# A helical minibinder for a YugN-like protein

The binder covers a surface built mostly from strands on a YugN-like family protein from Paenibacillus. Tryptophans, tyrosines and arginines sit side by side there, joined by the N-terminus and by loops that carry glutamates. Every structure and binding outcome described here is computed, and none of these binders has been made or assayed.

Target sequence: MILENTGLNGLKSDLSYLDESAEKVGFIRWQWEYYRATYDYKIESNDNEYFLRINTRAIEGKLERPDTVLEVEAVYIGRATFPHGLEYESEIPAFVQKTANLKLTELKQLLEA

Starting binder, 93 residues: GKMEKLKDAMDKFFDNPGDAENKEKLTKLLNSIDMKKLSFREKFIIIQMIDVAMVAEALAKKKGDGSPEVKKEEKELKKKQKKVKKEMEELLQ

Computed backbone of the complex, before any changes:
Amino acid sequence: MILENTGLNGLKSDLSYLDESAEKVGFIRWQWEYYRATYDYKIESNDNEYFLRINTRAIEGKLERPDTVLEVEAVYIGRATFPHGLEYESEIPAFVQKTANLKLTELKQLLEA
Amino acid sequence: GKMEKLKDAMDKFFDNPGDAENKEKLTKLLNSIDMKKLSFREKFIIIQMIDVAMVAEALAKKKGDGSPEVKKEEKELKKKQKKVKKEMEELLQ
Repeated sequence: MILENTGLNGLKSDLSYLDESAEKVGFIRWQWEYYRATYDYKIESNDNEYFLRINTRAIEGKLERPDTVLEVEAVYIGRATFPHGLEYESEIPAFVQKTANLKLTELKQLLEA
Repeated sequence: GKMEKLKDAMDKFFDNPGDAENKEKLTKLLNSIDMKKLSFREKFIIIQMIDVAMVAEALAKKKGDGSPEVKKEEKELKKKQKKVKKEMEELLQ
């Protein structure tokens, strides 16, 4: 489930500030080499796990430097397939959508402060 | 075009995720893509490709672990790779 109207798409932050802000909300960073990072927030609903995932791209520098500039490119929710895979065919429960929207609002407020 | 090159790099990476050259080629092509300029369908395929590539690399680092958990992950990875390949092929038709 891709979330298009979050207010986060296109937002820019340096790596140290994004990491700090995301950690305060409860996200965990994953990265692909030096140029892409995803920030994951796990949401449990019944017997399923879902991830709110924020995909970012380094537009200035590399992910090894705290002053590297990241841009948010996509925000989406997938159902976890064990252990780290996501699938996108299942409907996302209303509770998961609500929780995701709350966490995105918290993160946006920190990044815009 | 760029999506055809990306499909070729993805296919090579999925065949051997531990190969540094395959990883570098896929990485460069993924870095060149501005997801904001993609259609919804293109964006969704790229998201799936990135997710599957990350899992494939993580599992390649576990090569030789015969545990049931790793074997289950390998089976799921193959299913996702096949799905992403099919979706990319349909996009390029």

In the starting design, binder helix 2 lies against target W32, E33, Y35 and R36. Helix 3 runs from target I2 past Y88 and R53 to W32, and helix 4 meets the target stretch from T81 to E89. All substitutions are in the binder. Each mutant is built from and compared with the baseline, the best design so far.

## Helix 3 and its flanks

The first mutant combines D51V and M54Q, and it ranks far worse. In the baseline, D51 forms a salt bridge with target R53 and a hydrogen bond with target Y88, while M54 rests against target W30 and W32. The mutant cannot be placed reliably on the target, and either helix 3 substitution could be responsible.

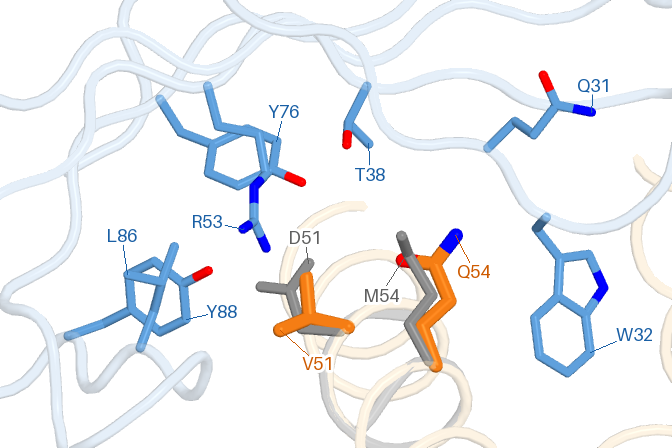
D51V and M54Q overlaid on the baseline pose near target W32, R53 and Y88, with old side chains gray, new ones orange and target residues blue. The close-ups each come from a single predicted structure, whose polar contacts are dashed; some don't hold up in repeat predictions, and the text doesn't count them.

M54Y on its own is predicted to bind more weakly. The tyrosine keeps the contact with target W32 but loses W30, which suggests that a flexible methionine fits among these tryptophans more easily than a rigid ring.

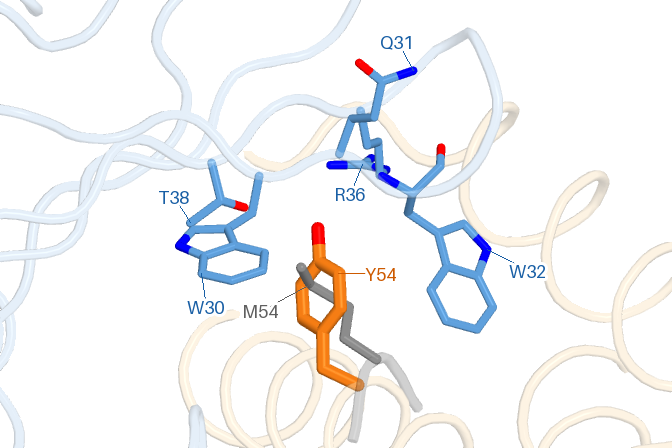
M54Y beside target W30, Q31 and W32.

F44Y with K80M ranks better and becomes the baseline. On helix 3, Y44 still lies against target I2 and Y88 and adds hydrogen bonds to the backbone of target M1 and I2. On helix 4, position 80 trades contact with target T81 and a hydrogen bond to the L86 backbone for packing against target F82 and G85. Either gain could outweigh the loss of binder T27's hydrogen bond to target W32.

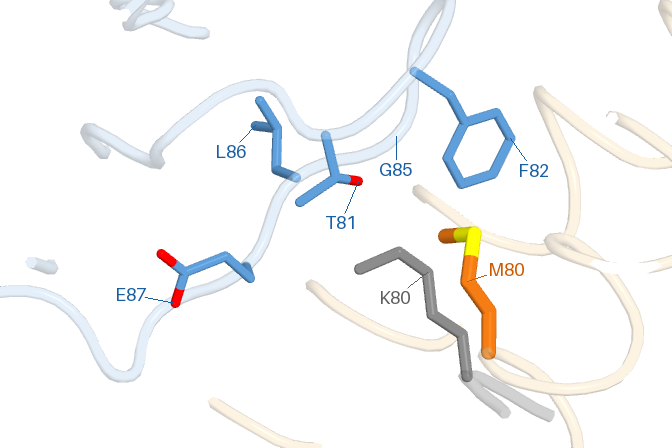
K80M beside target T81, F82, G85 and L86.

The triple mutant K23A, L30N and D51Y is predicted to bind far worse, and no dependable pose emerges. It removes the side chains that pair with target E33 and R53, along with a helix 2 leucine that touches target W32. The damage cannot be assigned to any one of them.

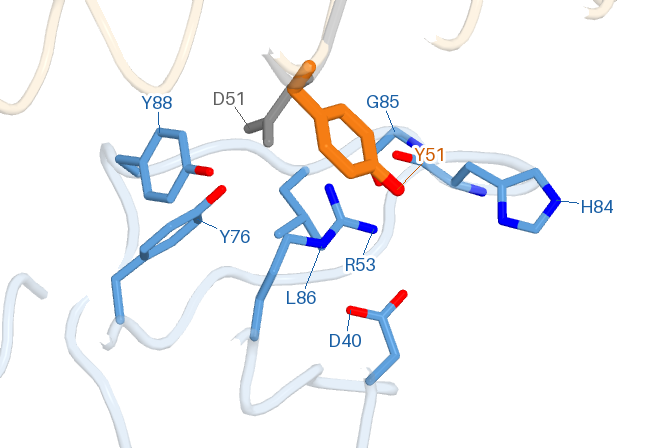
D51Y overlaid on the baseline pose among target R53, Y76 and Y88.

## Around target W32 and F82

Together, I33E and E57K rank far worse. K57, on helix 3, replaces a like-charge approach to target E33 with a salt bridge, but gives up E57's hydrogen bond and packing with target W32. In the binder loop, I33 only grazes target E73, and the glutamate replacing it finds no lasting partner, perhaps because the acids repel. A new salt bridge evidently does not ensure a better prediction.

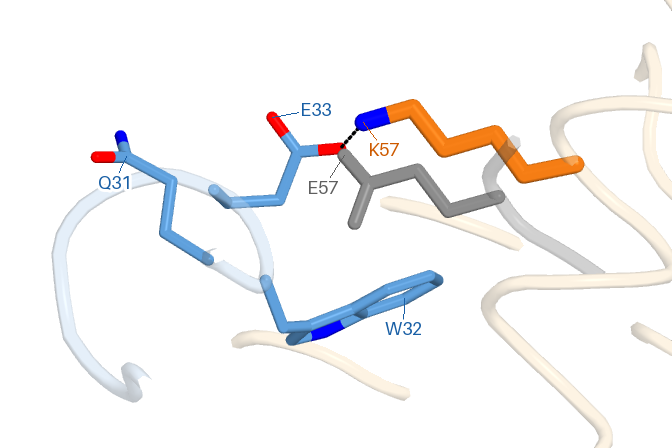
E57K beside target Q31, W32 and E33.

E57L is predicted to be tolerated, ranking about level with the baseline, which stays. The leucine makes no persistent contact, and the binder adopts a different pose. Relief from the charge of target E33 may offset the lost bond to W32, though the rearrangement makes that uncertain.

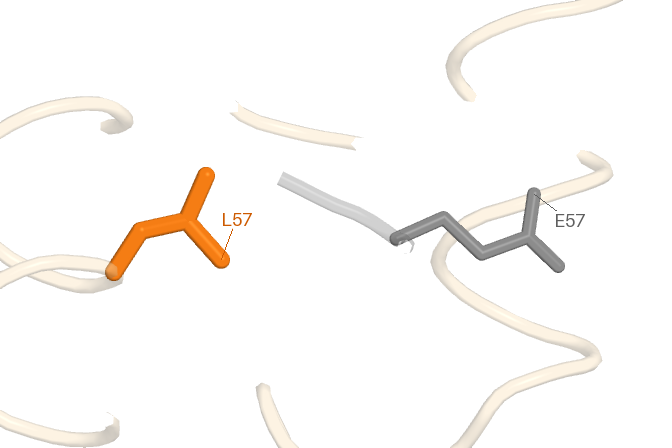
E57L with the old binder overlaid on the new pose and no target residue near enough to draw.

Pairing L26M with E76Y gives weaker predicted binding. Position 26 on helix 2 touches target W32 either way, while position 76 on helix 4 moves from target F82 to T81. Binder V55 and M80 also lose target F82, and M80 loses target G85, so the larger ring may be disturbing its neighbours.

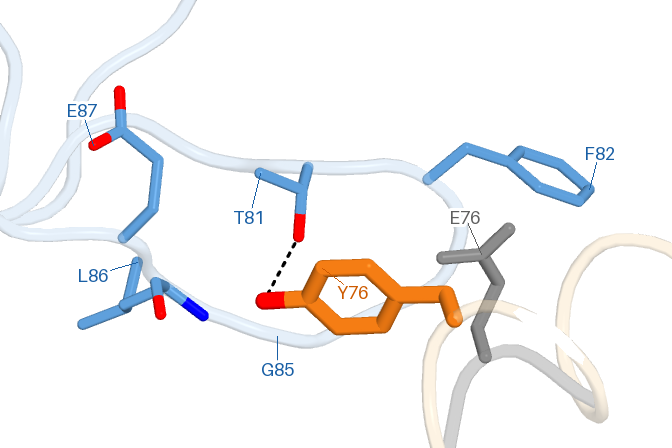
E76Y beside target T81, F82 and G85.

With L30Y, D51Y and K83T, the ranking hardly changes and the baseline is kept. The salt bridges to target R53 and E89 disappear, but the pose shifts: Y51 settles against target W30, P83 and H84, Y30 against target W32 and R36, and binder R41 reaches target Y88. These contacts seem to compensate, even as binder Y44 and I47 lose their packing against target I2.

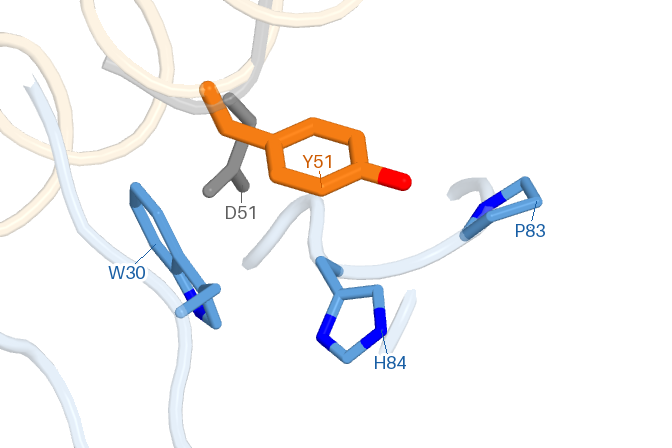
D51Y near target W30, P83 and H84, with the old binder overlaid on the new pose.

## The target's N-terminus and central strands

Y44S is predicted to bind more weakly. The serine only brushes target I2, losing the ring's contact with target Y88 and the hydrogen bonds to the N-terminal backbone. It still has a hydroxyl, but apparently lacks the length to deliver it.

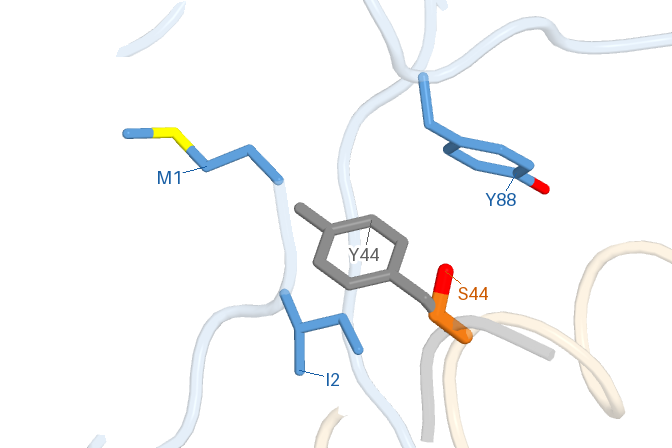
Y44S beside target M1, I2 and Y88.

The mutant carrying N31L and K83Y ranks far worse. On helix 2, leucine lies against target Y35 and R57, but N31's hydrogen bonds to target R36 and R57 are gone. On helix 4, tyrosine scarcely reaches target E89, the lysine's salt-bridge partner. Both sites lose polar interactions, and either may account for the drop.

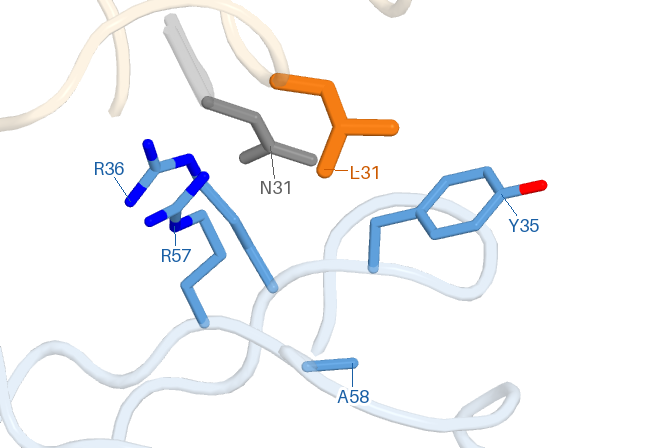
N31L beside target Y35, R36 and R57.

D51T alone is predicted to be severely damaging, leaving no trustworthy pose. The baseline aspartate pairs with target R53 and hydrogen-bonds to target Y76 and Y88, a network that neutral, branched threonine probably cannot sustain. So far, losing D51 has been tolerated only with tyrosine, alongside other substitutions and in a shifted pose.

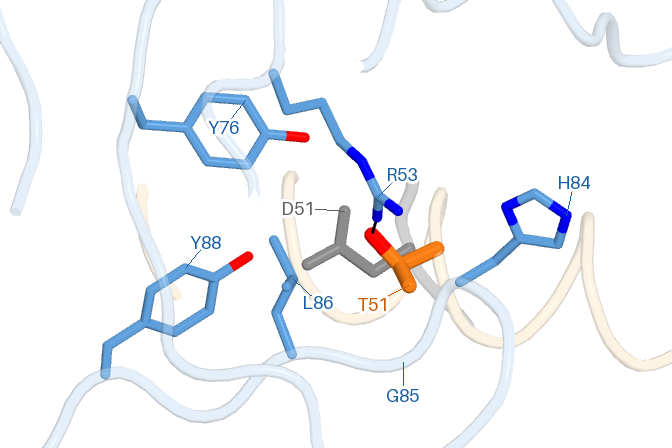
D51T among target R53, Y76 and Y88.

K23N, L30M and I47L together rank worse. M30 preserves the leucine's contacts, N23 loses the salt bridge to target E33, and L47 on helix 3 exchanges target Y88 for A74 while keeping I2 and Y76. The lost charge pair and the altered packing are both plausible causes.

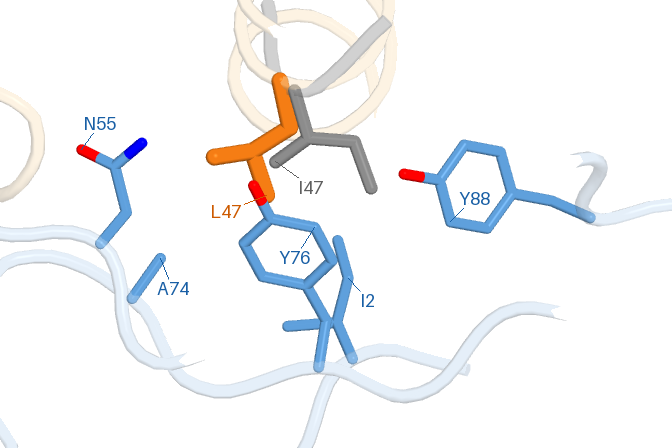
I47L among target I2, A74, Y76 and Y88.

Predicted binding is far worse for M54D, and the binder has no well-defined placement. The baseline methionine fits against target W30 and T38. Aspartate is shorter and costly to strip of water, so it probably suits this largely nonpolar contact poorly.

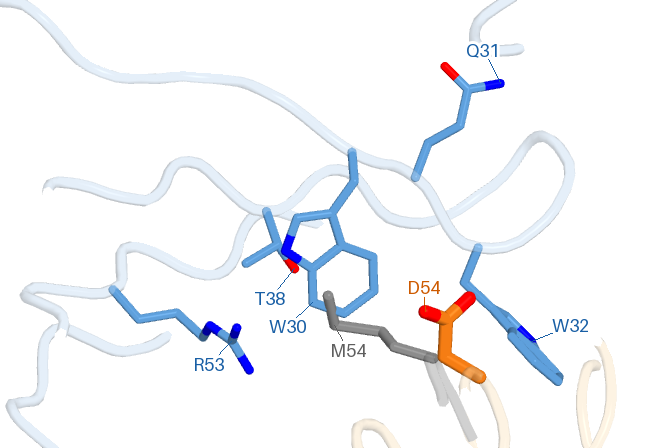
M54D beside target W30, W32 and T38.

## The edges of the interface

Combining N31D with E57N ranks far worse. The binder takes a different pose in which neither new side chain holds a stable contact, so position 31 loses target R36 and R57, and position 57 loses target W32. The contacts do not explain why such modest changes move the binder.

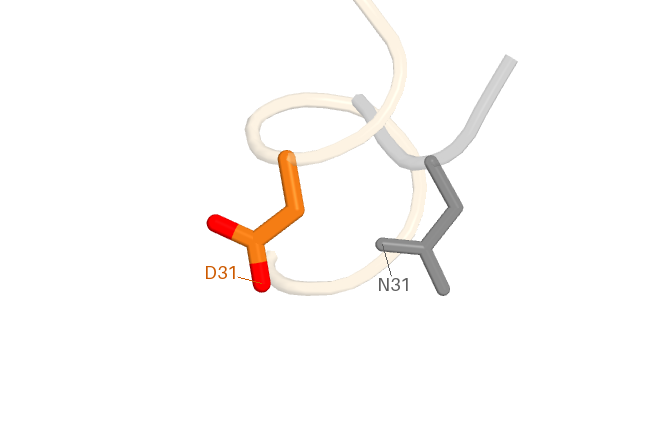
N31D with the old binder overlaid on the new pose and no target residue within drawing range.

K23R plus M80Y is predicted to bind worse. R23 keeps the salt bridge to target E33 and adds contact with target W32, while binder L30 loses that tryptophan. Y80 gains a hydrogen bond to target T81 but leaves target F82. Lost nonpolar packing at either site may outweigh the additions.

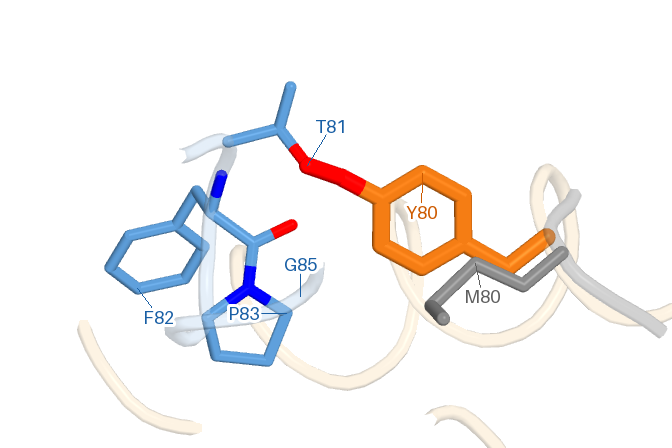
M80Y beside target T81, F82 and G85.

The combination of F40M, E57S and K83R is predicted to bind more tightly and becomes the baseline. M40 on helix 3 retains target I2, and R83 retains the salt bridge to target E89. S57 hydrogen-bonds to target W32 without putting a negative charge near E33, an appealing explanation that this mutant does not isolate. Binder Y44 also gains packing against target M1, and binder M54 against target W32.

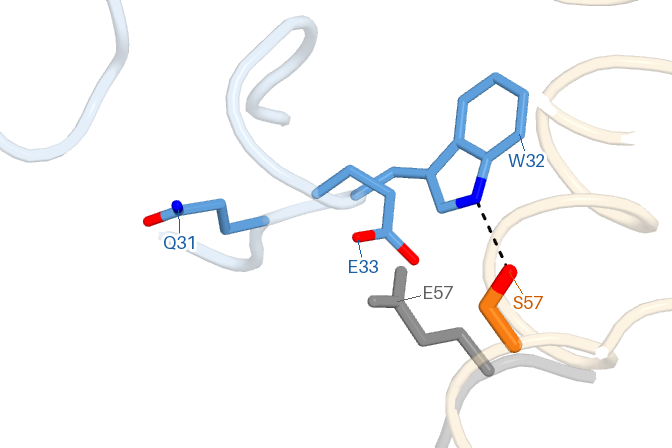
E57S beside target Q31, W32 and E33.

Y44F and R83K, both returns to starting residues, rank worse. K83 still pairs with target E89, whereas F44 cannot hydrogen-bond to the backbone of target M1 and I2. That points toward the missing hydroxyl, although both positions change and binder N31 also loses its bond to target R36.

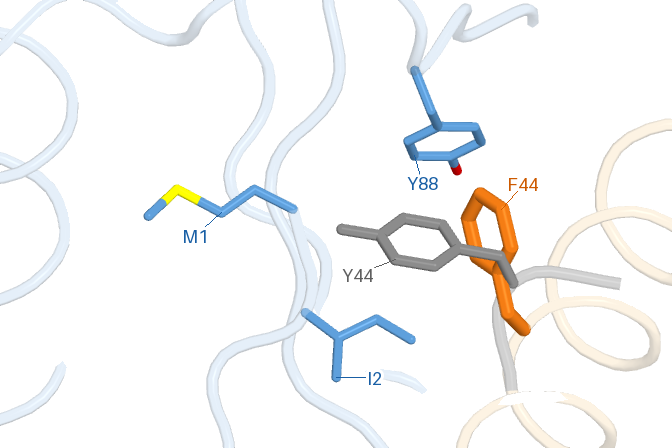
Y44F beside target M1, I2 and Y88.

N31D by itself is predicted to be advantageous and is carried into the baseline. Hydrogen bonds to target R36 and R57 give way to a salt bridge with R36, and a carboxylate plausibly suits these arginines. Its earlier poor showing alongside E57N may therefore reflect that partner or the different baseline.

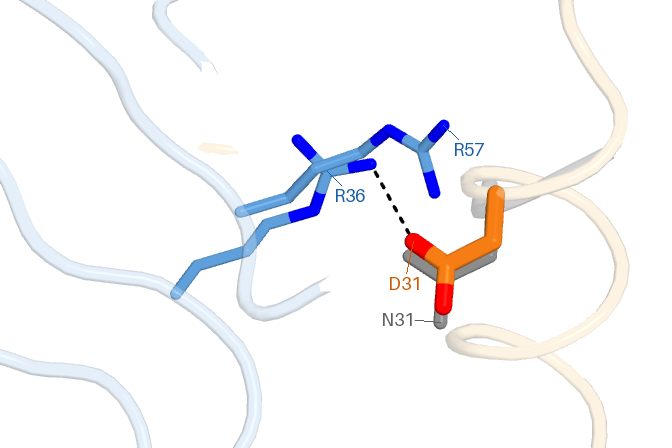
N31D beside target R36 and R57.

Q48Y is predicted to bind more weakly, so the glutamine stays. Both side chains reach from helix 3 to rest against target Y88, and the contacts offer no explanation for the difference.

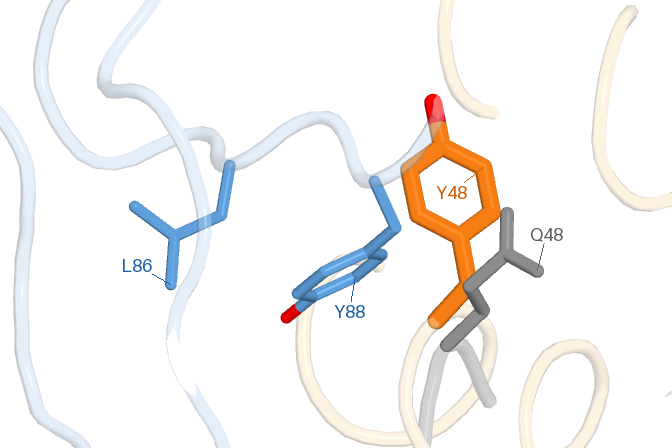
Q48Y beside target L86 and Y88.

## The interface as a whole

The best design carries N31D, F40M, F44Y, E57S, K80M and K83R. It ranks far better than the start, and its interface is predicted with confidence.

Final binder: GKMEKLKDAMDKFFDNPGDAENKEKLTKLLDSIDMKKLSMREKYIIIQMIDVAMVASALAKKKGDGSPEVKKEEKELKKMQKRVKKEMEELLQ

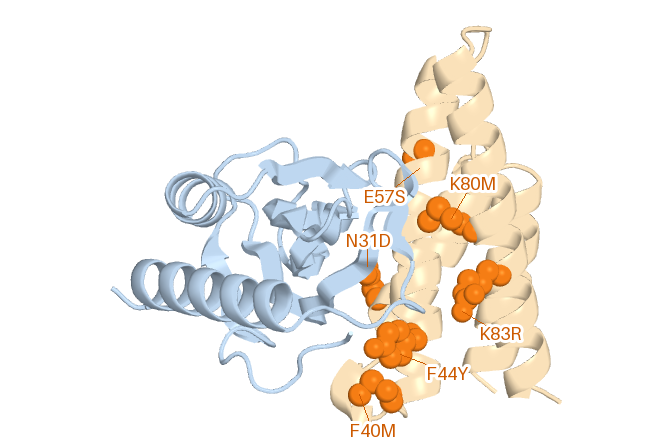
The final complex, with the target pale blue, the binder pale orange and side chains that differ from the start as orange spheres.

The predictions favor an interface centred on binder helix 3. In this pose they call for aspartate at 51 to engage target R53, Y76 and Y88, and flexible, nonpolar methionine at 54 against target W30 and W32. Tyrosine at 44 supplies both a ring for packing and a hydroxyl that reaches the target's N-terminal backbone, with binder I47 and Q48 lying against target Y88.

At the edges, the predictions favor complementary charges: aspartate at 31 for target R36, and probably basic residues at 23 and 83 for target E33 and E89. The best design also has serine at 57 for target W32 and methionines at 40 and 80 for target I2 and F82, though each arrives with other substitutions and its own contribution is unknown.

The single substitutions predicted to hurt are threonine at 51, aspartate or tyrosine at 54, serine at 44 and tyrosine at 48. Combinations that gain a polar contact while giving up packing on target W32 or F82 also deserve caution. A substitution from a poorly ranked combination can still be worth trying alone, as N31D shows.